Designing a minibinder against a carboxypeptidase regulatory-like domain-containing protein

The surface covered by the binder ran along an exposed strand of the target, across the neighboring strands, and onto a proline-rich loop beside a short helix. The target was a carboxypeptidase regulatory-like domain-containing protein, possibly just one domain of it, and the binder was an 89-residue minibinder. All structures and changes in binding described here were predicted by computation, and none was measured.

Target sequence: MRMRPALTTRSITRIWRTIFTPPWWGQRPIGTLPLPDYKIEGHVYQRDGDGNDVAINRCRVRLYYRPNGALIASTITDAAGYFRVLNLMPGVNDYYAVAFDPEAGPMQNALVYDRLTAQ

Starting binder sequence: HDDDEEELEEAEELEREVREFINDFVPKNLPNLKGRIRVAAARGDGGYIAFFIVVSKEDGEPEELFSFVTKSNLPQRLETIREFLEDIQ

Folding the sequences together gives this model.
């Protein structure tokens, strides 16, 4: 199983750094921040017996915040193997994604794509 | 006009929907998590929330969810929360 995040070239119209800490670690107010509008997107492929990349439909993709391992979002790929997570904070290499084998199909190991940057 | 009040009300409704989902789902489906879940929310400009769930574990680091919830992404984020909670033993 193979995952290739789509490379986005969209310029980000908001760049803001926030140290968003859970209440039990300290607090920074977020009530004055605009809605985060960065995204991560990509495709999930499986290599078949002939060496071709085949998109995986209905593959679960979980996105995590890399600094603390918190789950951000879980989503499902479409028929083209495409997934997208919206409303993310900016930050270089702040995320990683895990793609899981689909429920209908042979058992496969999960795939991790590390050091993702929301765009 | 009263756009700020409408945005605050929208954020309050989002928080209520997420908390009500958790408070209904956990006792019915995941009683083993009762008393182990801490939830916090912070409201942002434009009617969204930052939402935190921390689930304690006897052995190891707690499981954490942190995400931004909007009116438009609420269905996906509720499904994310459901999956998160279901995966915890």
């Amino acid at each position: 199983m193979r995952m290739r995040p789509a490379l986005t070239t969209r310029s980000i119209t908001r760049i803001w750094r926030t140290i968003f800490t859970p209440p039990w670690w300290g607090q920074r107010p977020i009530g004055t921040l605009p809605l985060p509008d960065y995204k991560i997107e990509g495709h999930v492929y499986q290599r078949d017996g002939d060496g071709n990349d085949v998109a995986i439909n209905r593959c679960r993709v979980r996105l995590y915040y890399r600094p603390n391992g918190a789950l951000i979002a879980s989503t499902i790929t479409d028929a083209a193997g495409y997934f997208r997570v919206l409303n993310l904070m900016p930050g270089v290499n702040d995320y990683y994604a895990v793609a899981f084998d689909p429920e209908a199909g042979p058992m496969q190991n999960a795939l991790v794509y590390d050091r993702l940057t929301a765009q | 006009h009263d756009d700020d009040e409408e945005e605050l009300e929208e954020a309050e409704e989002l928080e209520r929907e997420v908390r009500e989902f958790i408070n209904d789902f956990v006792p019915k489906n995941l009683p083993n998590l009762k008393g182990r879940i801490r939830v916090a929310a912070a409201r942002g400009d434009g009617g969204y929330i930052a939402f935190f769930i921390v689930v304690s574990k006897e052995d190891g680091e707690p499981e954490e969810l942190f995400s931004f919830v909007t009116k438009s992404n609420l269905p996906q984020r509720l499904e994310t929360i459901r999956e998160f909670l279901e995966d915890i033993q």

At the start, the binder's third strand paired with the target backbone at Leu71, its second helix lay across target Arg62, Leu71 and Ser74, and its second strand met the target loop from Leu33 to Pro36. Each variant carried one edit to the binder and was compared with the parent sequence, meaning the best design up to that point.

Relative to the parent sequence, Arg77Lys made the predicted interaction with the target much weaker. Arg77, on the binder's second helix, had hydrogen-bonded to the backbone of target Leu86. The lysine variant could not be placed reliably on the target. Since the positive charge was preserved, arginine's longer reach and flat, hydrogen-donating tip may have been what counted.

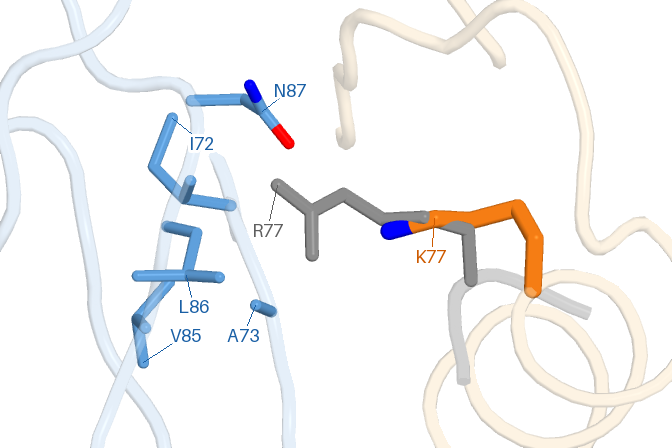
Arg77Lys laid onto the parent's pose, with the old side chain in gray, the new one in orange, and target residues including Val85, Leu86 and Asn87 in blue. Here and below, any dashes link polar atoms that lie close in one sampled model; a bond that most other predictions lack is treated as absent in the text.

Phe66Leu was evaluated for its effect on predicted binding, and the call was unfavorable. Phe66 sat on the binder's third strand and shared a backbone hydrogen bond with target Leu71. With leucine, the binder's placement became uncertain. Leucine can form the same backbone bond, so that contact does not explain the loss.

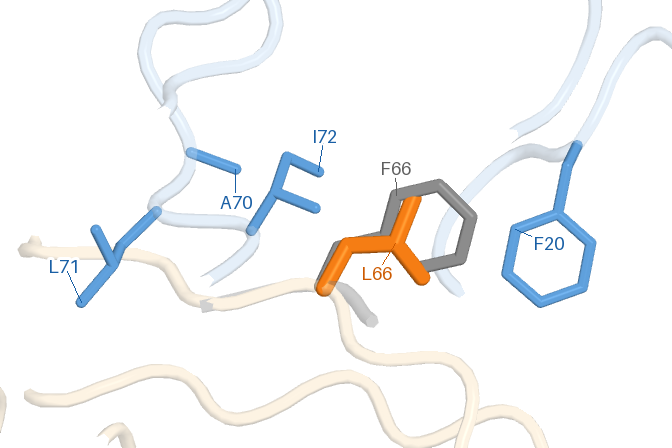
Phe66Leu laid onto the parent's pose, near target Phe20, Ala70, Leu71 and Ile72.

For Gln76Asn, the modelled result was a large loss in binding relative to the parent sequence. Gln76, on the second helix, had only grazed target Ser74 and Thr75, yet shortening it by one carbon left no dependable model of the complex. Such light contacts do not account for so large an effect.

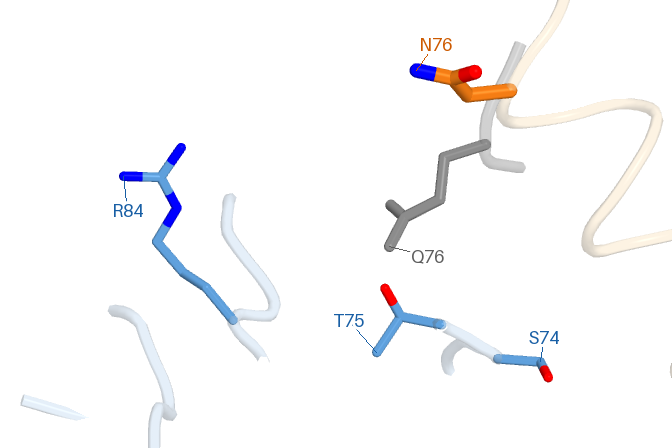
Gln76Asn laid onto the parent's pose, beside target Ser74, Thr75 and Arg84.

Phe68Gly made the computed interaction much weaker. The ring of binder Phe68, on the third strand, had rested against target Pro36 and Met89, and the glycine variant found no convincing fit. Glycine removes that nonpolar surface and also tends to loosen a strand, and either could have contributed.

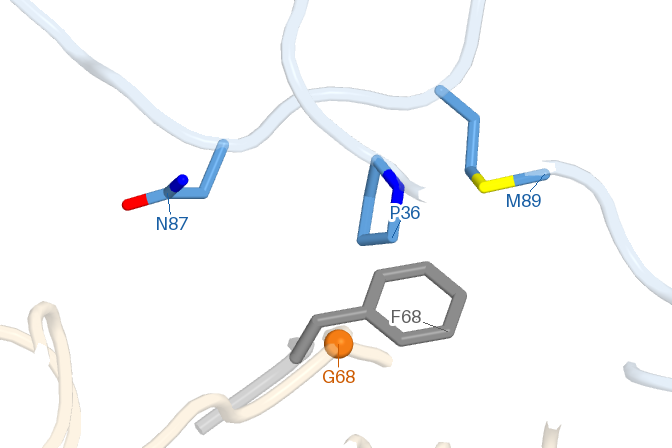
Phe68Gly with target Pro36, Asn87 and Met89.

The predicted effect of Phe66Gln on binding was favorable. Glutamine kept the backbone bond to target Leu71, and added a hydrogen bond to target Asn68 and packing against target Ala70. Elsewhere, binder Asp45 lost its backbone bond to target Leu33. The amide apparently used a polar partner that neither phenylalanine nor leucine could satisfy. This variant became the parent sequence.

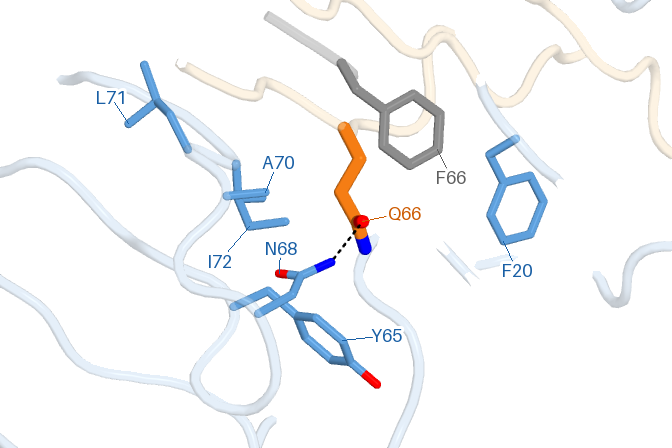
Phe66Gln with target Tyr65, Asn68, Ala70 and Leu71.

Gln66Asp gave a large loss in predicted binding relative to the new parent. Where glutamine had engaged target Asn68, Ala70 and Leu71, aspartate yielded no trustworthy arrangement. It is shorter, charged and poorly suited to strands, which suggests that polarity alone was not enough at this position. Gln66 stayed.

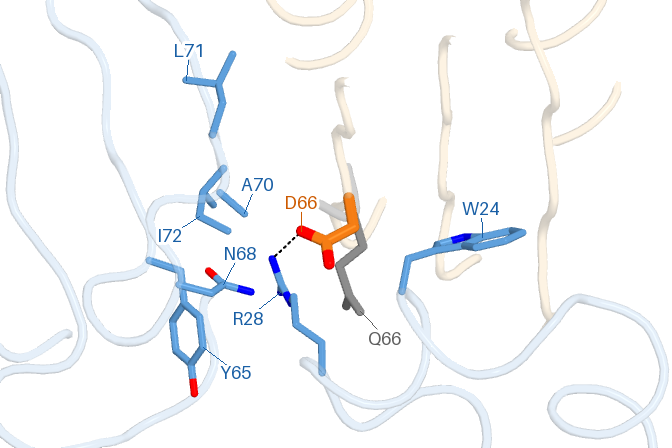
Gln66Asp with target Tyr65, Asn68, Ala70 and Leu71.

Leu65Ile weakened the modelled interaction. On the binder's third strand, isoleucine still lay against target Leu71, as leucine had. However, binder Gln66 lost its hydrogen bond to target Asn68, and binder Phe52 lost contact with target Phe20. Moving the side chain's branch closer to the backbone may have disturbed how the strand sat.

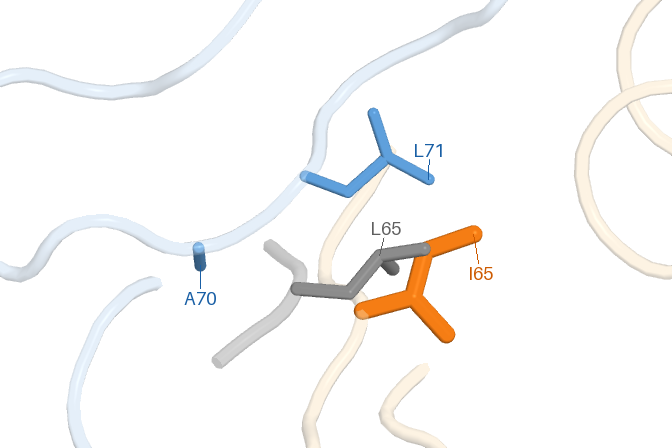
Leu65Ile beside target Ala70 and Leu71.

For Leu65Asp, the call on predicted binding was strongly unfavorable. The edit put a carboxylate where binder leucine had met target Leu71, and no reliable complex emerged. Burying a charge against a nonpolar side chain is costly. Taken with the isoleucine result, this suggests that the position needed both nonpolar character and the right shape.

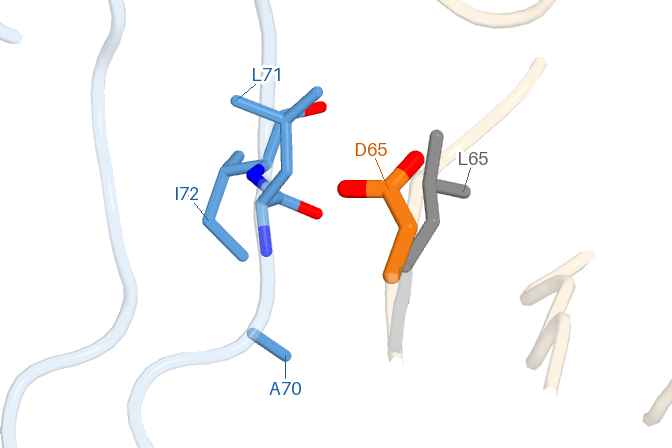
Leu65Asp laid onto the parent's pose, near target Ala70, Leu71 and Ile72.

Phe84Ile produced a large loss in computed binding. Binder Phe84 had reached from the second helix to that same target Leu71, whereas the isoleucine variant had no well-defined position on the target. The smaller, branched residue may have failed to fill the space, or may have supported the helix less well.

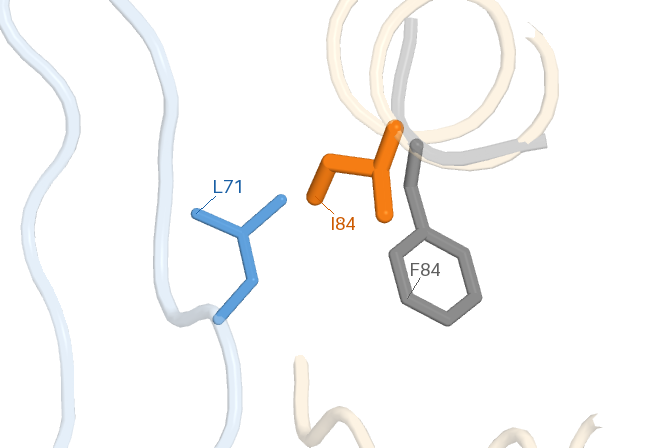
Phe84Ile laid onto the parent's pose, next to target Leu71.

Arg43Trp left the predicted interaction about as strong as the parent's. Arg43, on the binder's first strand, had made a backbone hydrogen bond with target Gly31. Tryptophan only brushed the target from Arg28 to Gly31, while binder Phe52 picked up contact with target Pro22. These changes may have roughly cancelled, and the edit was not kept.

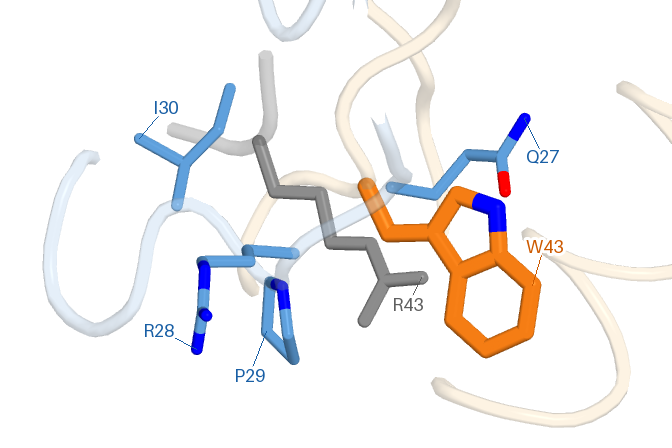
Arg43Trp with target Gln27, Arg28, Pro29 and Ile30.

The modelled effect of Val54Pro on binding was strongly unfavorable. Val54, on the binder's second strand, had no persistent contact with the target, yet the proline variant could not be docked with any certainty. Proline lacks the backbone amide hydrogen used in strand pairing, so the likely cause was damage to the binder's own sheet.

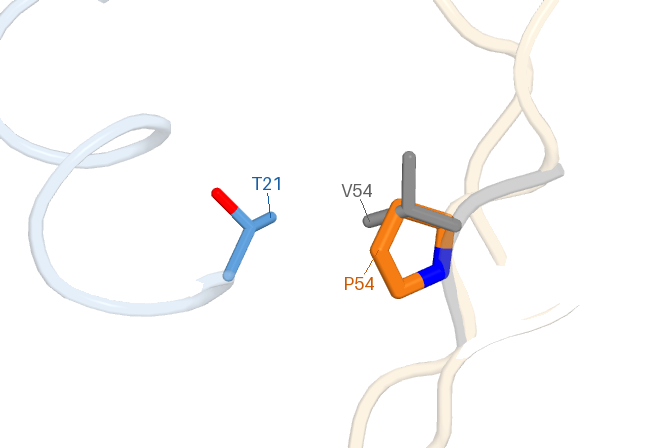
Val54Pro laid onto the parent's pose, near target Thr21.

With Glu64Met, predicted binding showed a gain over the parent sequence. On the third strand, methionine retained glutamate's packing against target Ala70 and its backbone bond to target Leu71, and also lay against target Asn68. Binder Gln66 gained contact with target Tyr65, while binder Phe52 lost contact with target Phe20. Glutamate had formed no salt bridge with the target, so a flexible, uncharged chain probably suited this spot better. Met64 was carried forward alongside Gln66.

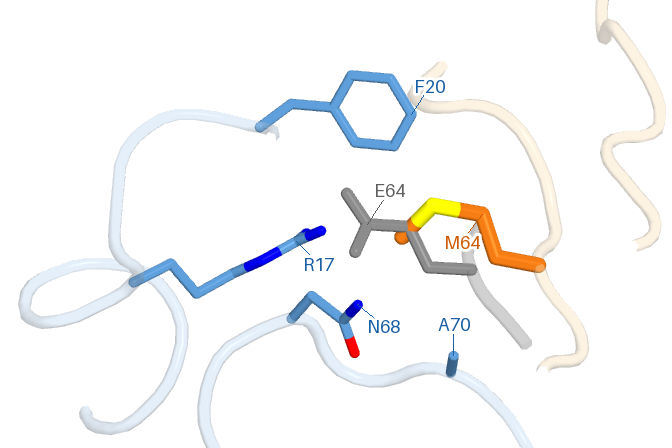
Glu64Met with target Arg17, Phe20, Asn68 and Ala70.

Tyr48Val made the computed interaction weaker. Tyr48, on the binder's second strand, had lain along the target loop from Leu33 to Pro36 and hydrogen-bonded to the backbone of Leu33 and Pro34. Valine reached only Pro36, and the binder shifted on the target. New contacts from binder Phe52 to target Phe20 and from binder Ser67 to target Ile72 evidently did not compensate.

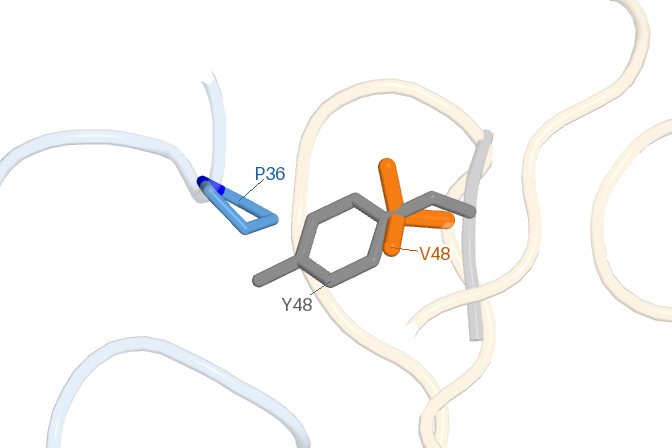
Tyr48Val near target Pro36, with the old binder laid onto the new pose.

Tyr48Thr was judged unfavorable for predicted binding. Threonine, too, kept only the contact with target Pro36, and the binder again moved, with its Asp45 now touching target Leu35. A hydroxyl on a short side chain did not restore the hydrogen bonds. Both results suggest that tyrosine's length and ring were needed to span the loop.

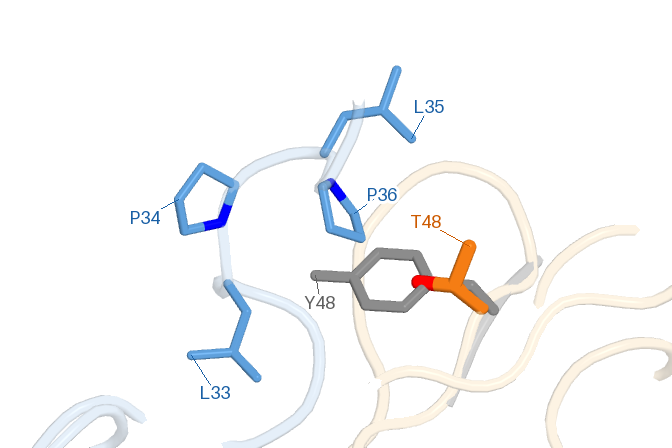
Tyr48Thr along target Leu33, Pro34, Leu35 and Pro36.

Glu83Asp brought a gain in modelled binding. In the parent, Glu83 on the second helix formed a salt bridge with target Arg60 and a hydrogen bond with target Ser74. Aspartate kept both, packed against those two residues, and added a salt bridge to target Arg62. Binder Glu79 also paired with target Arg60, binder Thr80 packed against target Ser74, and binder Thr70 met target Leu35, although binder Gln66 lost contact with target Tyr65. The shorter side chain seems to have set its charge between the two arginines and let the helix settle closer. The edit joined the parent sequence.

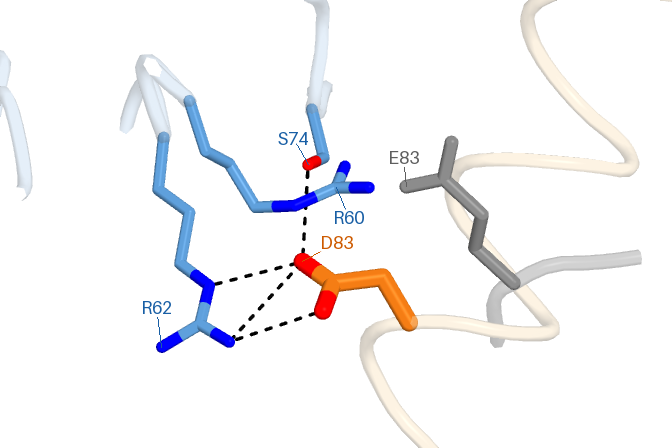
Glu83Asp with target Arg60, Arg62 and Ser74.

Asp45Tyr made the predicted interaction neither clearly stronger nor weaker. In this parent, Asp45 in a binder loop touched target Thr32 and once more had its backbone bond to target Leu33. Tyrosine rested on target Gly31 instead. Binder Gln76 also exchanged its hydrogen bond to the backbone of target Ser74 for bonds to target Thr75 and the backbone of target Arg84. The trade appeared even, and Asp45 was retained.

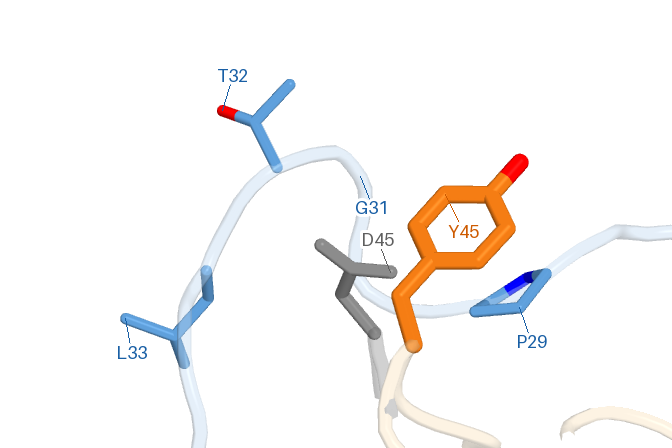
Asp45Tyr with target Pro29, Gly31, Thr32 and Leu33.

The best design overall combined Glu64Met, Phe66Gln and Glu83Asp. Its predicted binding was far better than that of the starting design, and its interface was modelled with confidence.

Final binder sequence: HDDDEEELEEAEELEREVREFINDFVPKNLPNLKGRIRVAAARGDGGYIAFFIVVSKEDGEPEMLQSFVTKSNLPQRLETIRDFLEDIQ

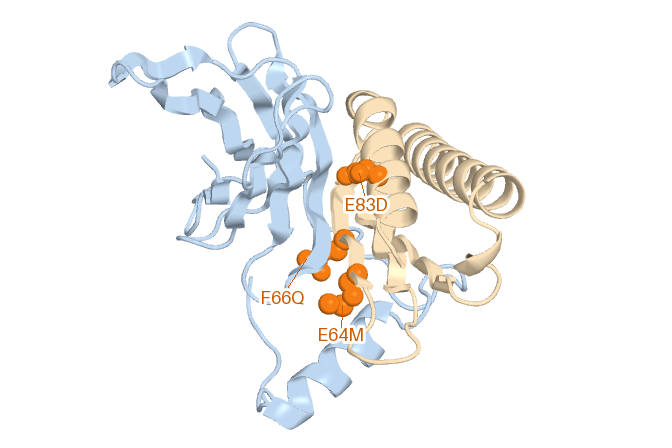
The whole final complex, with the target in pale blue, the binder in pale orange, and the side chains that differ from the start as orange spheres.

For this target, the predictions favored a binder strand paired with the backbone at target Leu71, with binder Leu65 and Phe84 covering that leucine's side chain. Along the strand, they favored a flexible nonpolar residue at binder position 64, where methionine ultimately touched target Trp16, Asn68 and Ala70, and a long neutral amide at position 66 to reach target Asn68. The target's proline-rich loop was best served by aromatics, with binder Tyr48 along it and binder Phe68 against target Pro36 and Met89. On the binder's helix, the preferred residues were a short acid at position 83 facing target Arg60 and Arg62, supported by binder Glu79 and Asp87, along with arginine at 77 and glutamine at 76.

The predictions argued against aspartate at binder positions 65 and 66, smaller residues at 48, 68 and 84, and proline at 54. They also cautioned against assuming that similar residues are interchangeable, as Arg77Lys, Gln76Asn and Leu65Ile all lowered predicted binding. Binder positions 43 and 45 each tolerated a large aromatic but showed no predicted benefit from it.